Designing a minibinder against ribosomal protein bS6

The starting design is a 94-residue minibinder modelled against bS6, a small ribosomal subunit protein from Spirochaetota. It lays its fourth helix across the target's sheet and runs a short strand along the sheet's edge. Nothing here has been made or tested; all structures and binding effects are predictions.

Target: MSVIVKILSAARPSAVRQKFQREEVDVTNYELIVILRINDSLESNKEKARSILQKYGVTFNSEDHWGTRRLAYMIDGEKDGCYLNWNIQAPPDAVQKVITEYRLNGDILRYLFVKVKKKKVA

Starting binder: QSAEEVIESFLKQALKSVDISALIKKYLRAKEKGDVDKEIFKKEVRIKMKRLKKSKKAGAAEQYILLKIFLSMLEYDDDDVEIIIDDDFDLKLQ

Computed backbone of the complex, before any changes:
């Protein structure tokens, strides 16, 4: 069994779903990575991806647009993709709503949300 | 062509870096022994991620993603780790 499978298995703890009692005011920090198809609609698809997040109350700590990058392997016939790397704060349930809309967009090749720590205050 | 095969191919490419693969294996071995100093691994992971963010080489962004997942595992207890990847992700590839 590869190291990759061990990492992915550790990422699905069942107990995490019932985590906090004060979820109404709690936001979760994520690093969101989105890979967009490179086509004539690229700039509008960047804005659409951002707008969907904002629609569900997601706020941005930072936006880092990496631009065109060579993919490690071909995705849907594409050798390159446009990477968006956004650090965000998401209220409860926002991520699932965003995912529902991202899945409807054929120009979003991949997405990944990774929970991250809030910035430390020195 | 199954979604699992595409995901595995993506991750295998990201692990082609001998240095990254060695780092992850070293961490897993230390964790099995119950003698892991996570701060050493966090520091090295952050340095590698910073380099990969600037790199235009094929696979660099995917290696960044793998290290980000690894960093999440280092920063949180197993119960607090949360990674959400689109299961439908590979259906769009076909």
């Amino acid at each position: 069994m590869s190291v990759i499978v061990k990492i992915l298995s550790a990422a699905r703890p069942s107990a995490v779903r019932q985590k906090f009692q004060r979820e109404e005011v709690d936001v979760t920090n994520y690093e969101l990575i989105v890979i967009l198809r490179i086509n004539d609609s690229l700039e509008s698809n960047k804005e659409k991806a951002r707008s969907i997040l904002q629609k569900y109350g997601v706020t941005f700590n930072s936006e880092d647009h990496w631009g065109t990058r060579r993919l490690a392997y071909m995705i849907d016939g594409e050798k390159d993709g446009c990477y968006l790397n956004w650090n965000i704060q998401a209220p409860p349930d926002a991520v699932q709503k965003v995912i529902t809309e991202y899945r409807l967009n054929g120009d979003i090749l991949r997405y990944l949300f990774v929970k991250v720590k809030k910035k430390k205050v020195a | 062509q199954s979604a699992e095969e595409v995901i595995e191919s993506f991750l295998k490419q990201a692990l082609k870096s001998v240095d990254i693969s060695a780092l992850i294996k070293k961490y897993l071995r230390a964790k099995e022994k119950g003698d892991v100093d996570k701060e050493i691994f966090k520091k090295e992971v952050r340095i590698k991620m910073k380099r990969l963010k600037k790199s235009k080489k094929a696979g660099a962004a995917e290696q960044y993603i793998l290290l980000k997942i690894f960093l999440s595992m280092l920063e949180y207890d197993d119960d607090d780790v949360e990674i959400i990847i689109d299961d439908d992700f590979d259906l769009k590839l076909q």

On that helix, binder Tyr64, Ile65 and Lys68 cover the target's Glu31, Ile33, Trp66, Leu112 and Val114. In the strand, binder Glu82 and Ile84 pair through their backbones with target Lys115 and Phe113. Each design below mutates the binder that is the running best at that point.

The first design carries Ser72Asn, which is predicted to leave binding much as before. In the fourth helix, serine only grazes target Val114 and Lys115. Asparagine rests against the valine and hydrogen-bonds to the lysine's backbone, but the binder shifts and shows no net gain.

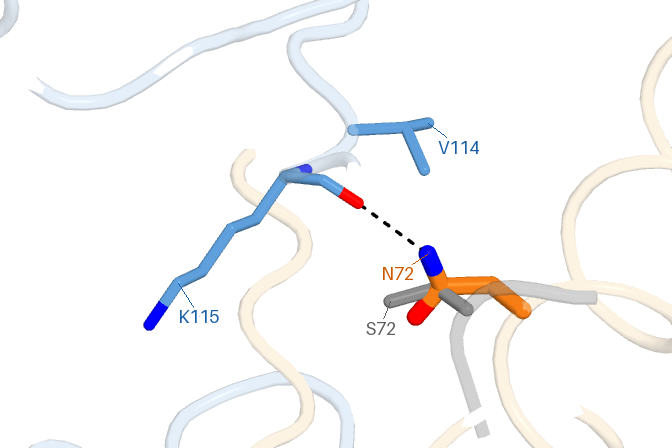
Ser72Asn beside target Val114 and Lys115, with the old side chain gray, the new one orange and target residues blue. The close-ups each come from a single predicted structure, whose polar contacts are dashed; the description keeps to bonds found in a majority of the models.

With Ala61Val, the modelled complex is likely no different from the running best. Valine keeps this helix position's contacts with target Trp66 and Tyr83 and also reaches Arg69. There seems to be room for a slightly larger group, but little reward.

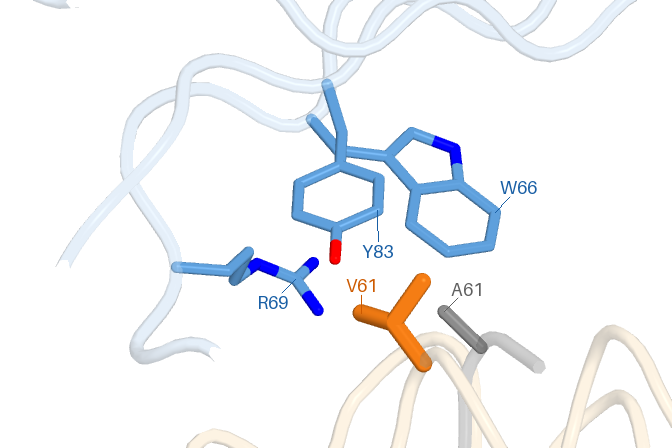
Ala61Val with target Trp66, Arg69 and Tyr83.

Relative to the running best, Lys92Asp gives an equivalent binder in the prediction. Neither side chain in this loop near the binder's end holds a steady target contact, which may be why reversing the charge matters so little.

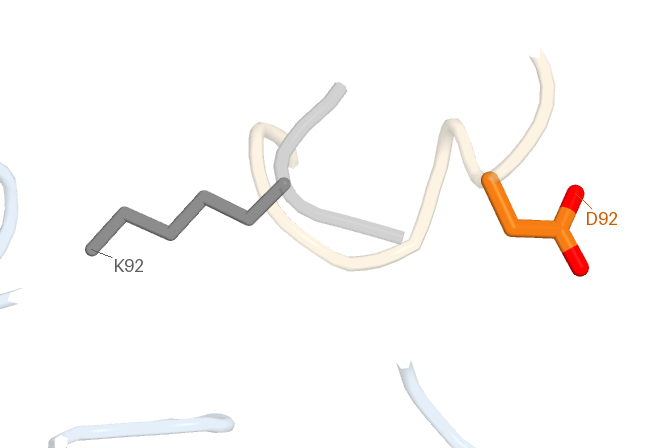
Lys92Asp, with the old binder superimposed on the new pose and no target residue close enough to draw.

In terms of predicted binding, Val81Trp is on par with the running best. Just before the binder's strand, valine brushes target Pro13, whereas tryptophan lies against Ala10 and Ala11. The extra bulk finds a surface without improving the design.

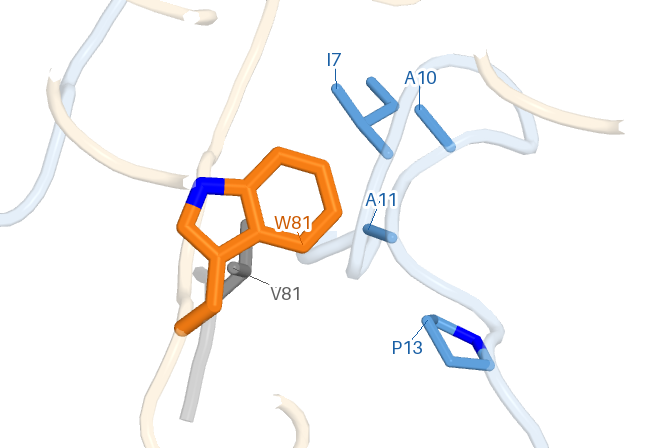
Val81Trp with target Ile7, Ala10, Ala11 and Pro13.

Put simply, Ser9Leu with Glu82Ala is expected to make the binder stick less tightly. Position 9, in the first helix, has no lasting target contact either way. Ala82 keeps the backbone pairing with target Lys115 but loses the glutamate's hydrogen bond and packing with Tyr30. That is the likelier cause, though the pair cannot establish it.

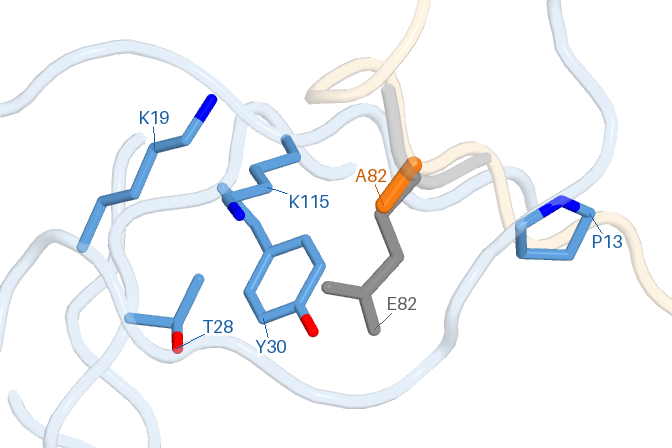
Glu82Ala with nearby target residues, including Tyr30 and Lys115.

The complex bearing Val6Ile is predicted to be about as tight as the running best. This first-helix position stays off the target with either residue. The binder resettles and its Tyr64 gains a hydrogen bond to target Asn85, without evident benefit.

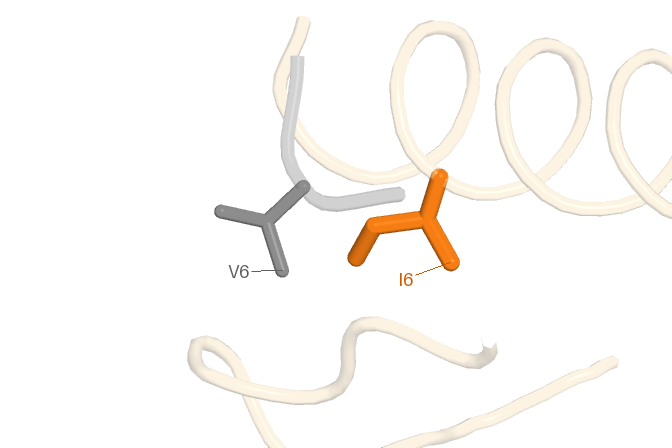
Val6Ile, with the old binder overlaid on the new pose and no target residue near enough to show.

Against the running best, Tyr64Thr makes a poorer predicted binder. Tyrosine spreads its ring over target Ile33 and Trp66 and hydrogen-bonds to Glu31. With threonine, the binder cannot be placed reliably, so its contacts are unknown; presumably the side chain is too short for either job.

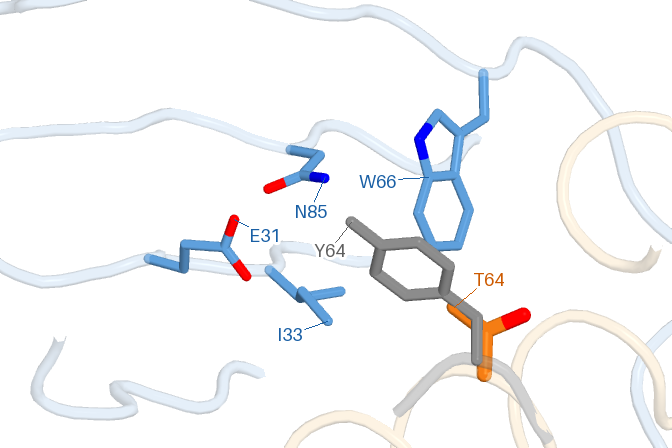
Tyr64Thr with target Glu31, Ile33, Trp66 and Asn85.

For predicted binding, Asp87Pro is superior and becomes the running best. In the loop after the binder's strand, aspartate has no stable partner, while proline sits against target Arg103. The binder adjusts, and its Tyr64 bonds to target Asn85. Proline may help both by adding contact and by stiffening the loop.

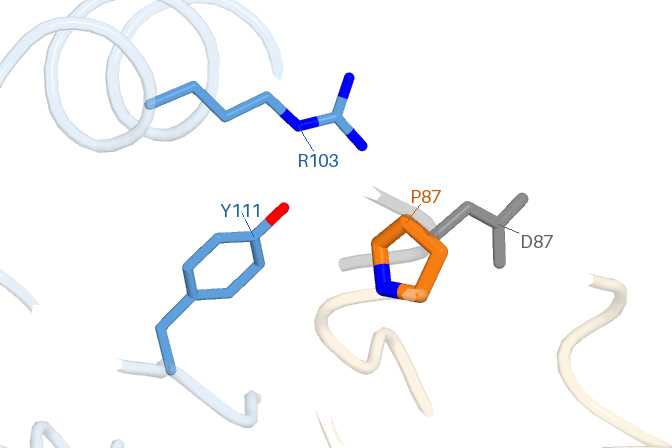
Asp87Pro with target Arg103 and Tyr111.

Glu82Ala, now on its own, is predicted to loosen the binder's hold. Again the backbone pairing with target Lys115 survives while the contacts with Tyr30 disappear. The glutamate side chain therefore seems to contribute something that strand pairing cannot replace.

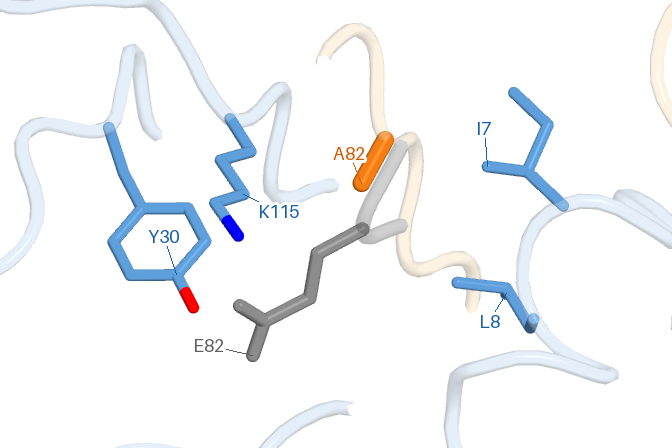
Glu82Ala with target Ile7, Leu8, Tyr30 and Lys115.

With Tyr76Phe, the modelled complex is likely tighter, and the mutation is kept. Just past the fourth helix, both rings lie along target Lys115, Val116 and Lys117. Phenylalanine gives up the hydroxyl's hydrogen bonds to the target backbone, while binder Phe89 gains contact with target Leu112. Nonpolar packing appears to matter more here than those bonds, though the contacts do not fully explain the gain.

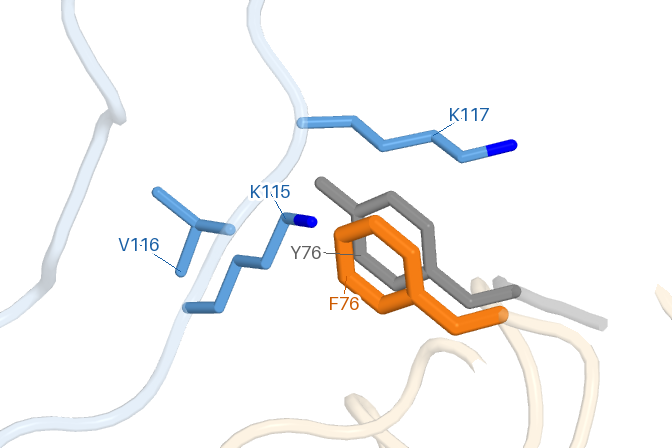
Tyr76Phe with target Lys115, Val116 and Lys117.

Relative to the running best, Phe89Trp with Lys92Tyr makes a better predicted binder, and both carry forward. In the binder's final loop, tryptophan meets the same target residues as phenylalanine: Ile35, Arg110, Tyr111 and Leu112. Tyr92 has no steady contact, where lysine skimmed target Ala72 and Tyr73. The larger ring at 89 may fill its site better, but the two effects are not separated.

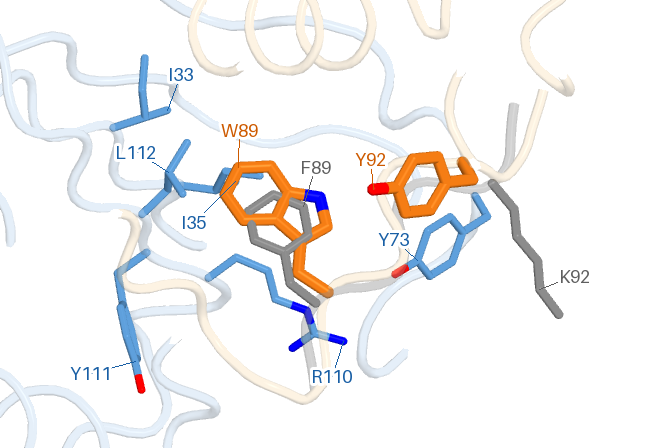
Phe89Trp and Lys92Tyr with target Ile33, Ile35, Tyr73, Arg110, Tyr111 and Leu112.

In computed binding, Ile85Phe with Trp89Phe is inferior to the running best. Phe85, in the binder's strand, still touches target Leu112 but loses a backbone bond to Val3. Phe89 keeps only target Arg110, and binder Ile65 also leaves target Leu112. Packing around that leucine thins, and either mutation could be responsible.

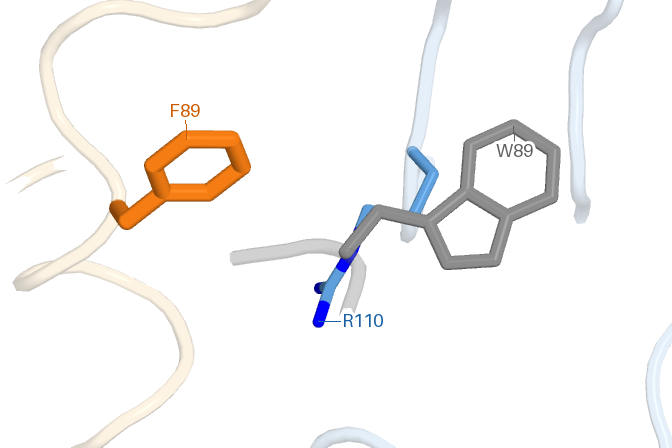
Trp89Phe with target Arg110, the old binder superimposed on the new pose.

Put simply, Glu82Asp with Asp86Ile is predicted to make the binder stick far less tightly. The shorter Asp82 loses target Tyr30 and the pairing with Lys115. Ile86 forfeits the salt bridge to target Arg103 and the pairing with Tyr111. Between them, binder Ile84 lets go of target Phe113. The strand seems to peel away when both ends change together.

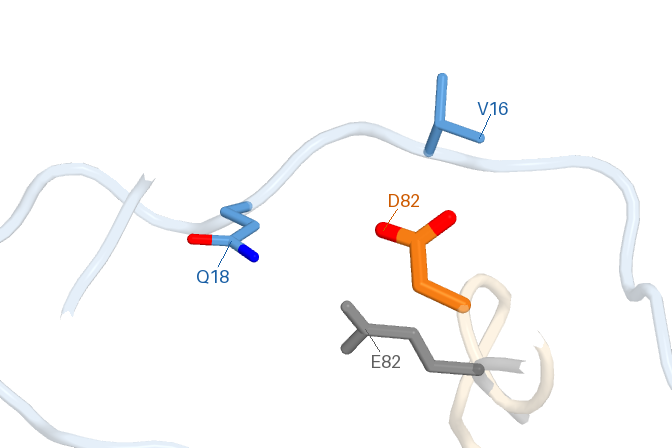
Glu82Asp with target Val16 and Gln18, the old binder overlaid on the new pose.

The complex bearing Ser72Leu is expected to be looser than the running best. By now serine hydrogen-bonds to the backbone of target Lys115, and leucine trades that for contact with Val114 and Val116. Along the same helix, binder Tyr64 loses its bond to target Glu31, and Ile65 leaves target Leu112. Since asparagine was tolerated earlier, this spot probably prefers a compact polar residue.

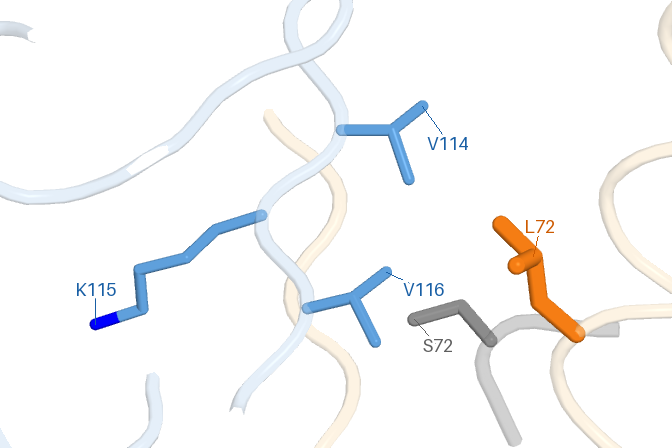
Ser72Leu with target Val114, Lys115 and Val116.

Compared with the running best, Phe76Thr with Asp88Ala gives a poorer predicted binder. Threonine only just reaches target Lys117, abandoning most of the surface the ring covered. Ala88 retains its loop's backbone hydrogen bond with target Arg110, so lost packing at 76 is the more plausible cause.

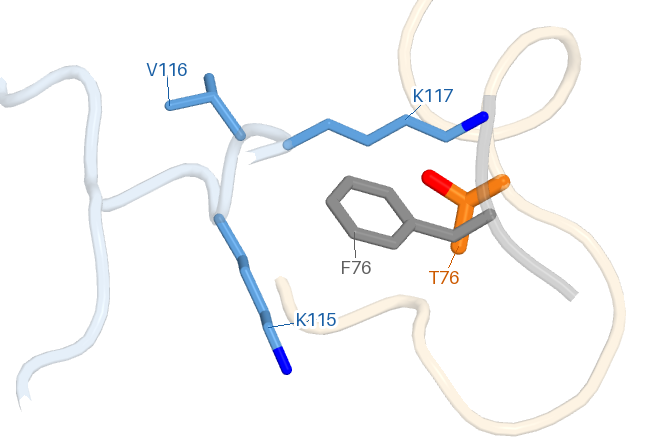
Phe76Thr with target Lys115, Val116 and Lys117.

As for predicted binding, Phe76Ile with Asp88Glu is on par with the running best, which stays. Isoleucine holds target Val116 and Lys117 but not Lys115, and Glu88 adds a salt bridge to target Arg110. A smaller hydrophobic residue may suffice at 76, or the new bridge may offset a loss.

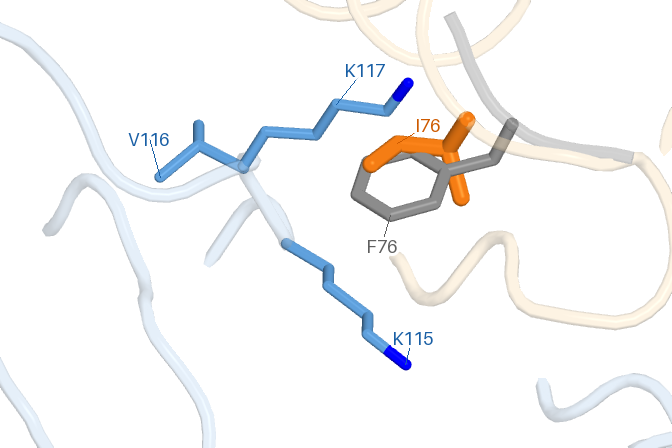
Phe76Ile with target Lys115, Val116 and Lys117.

Lys53Arg with Ile65Met is predicted to make the binder stick more tightly, and both are kept. In the third helix, arginine preserves lysine's salt bridge to target Asp64 and its contact with Trp66, although it approaches the like-charged Arg69. Met65 keeps target Ile33 and Leu112 and extends to Tyr83. Its flexible chain may fit that hydrophobic patch better, but neither mutation is tried alone.

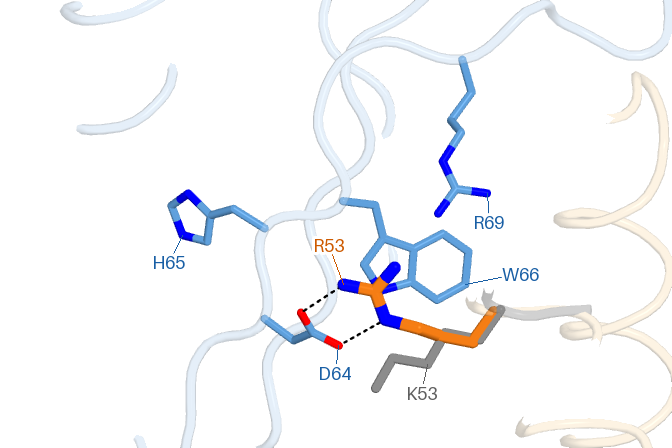
Lys53Arg with target Asp64, His65, Trp66 and Arg69.

This is the best design overall, combining Lys53Arg, Ile65Met, Tyr76Phe, Asp87Pro, Phe89Trp and Lys92Tyr. It is predicted to bind far better than the start, with a confidently modelled interface.

Final binder: QSAEEVIESFLKQALKSVDISALIKKYLRAKEKGDVDKEIFKKEVRIKMKRLRKSKKAGAAEQYMLLKIFLSMLEFDDDDVEIIIDPDWDLYLQ

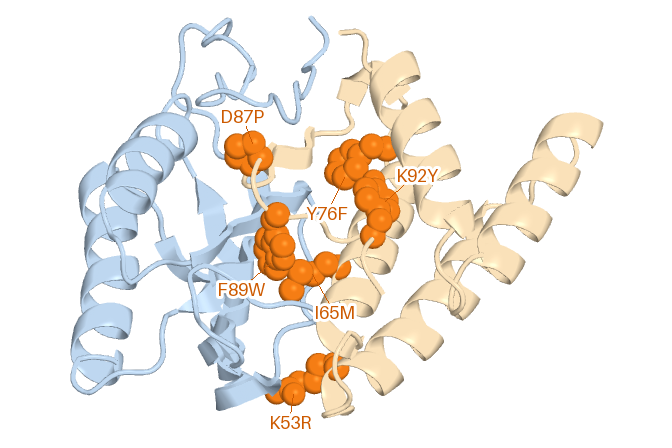
The final complex, with the target pale blue, the binder pale orange and side chains that differ from the start as orange spheres.

The predictions favor a binder that covers this target's sheet while staying paired along its edge. On the fourth helix, that means tyrosine at 64, reaching target Glu31, Ile33 and Trp66, a hydrophobic residue such as methionine at 65, and a compact polar one at 72. Nearby, a positive side chain at 53 meets target Asp64. The strand does best with Glu82 against target Tyr30 and Asp86 bridging to target Arg103. In the loops, the predictions favor a sizeable hydrophobic residue at 76, proline at 87 and probably tryptophan at 89. They argue against shortening the side chains at 64 or 82, putting leucine at 72 or, less certainly, a small polar residue at 76, and above all against disturbing both ends of the strand at once.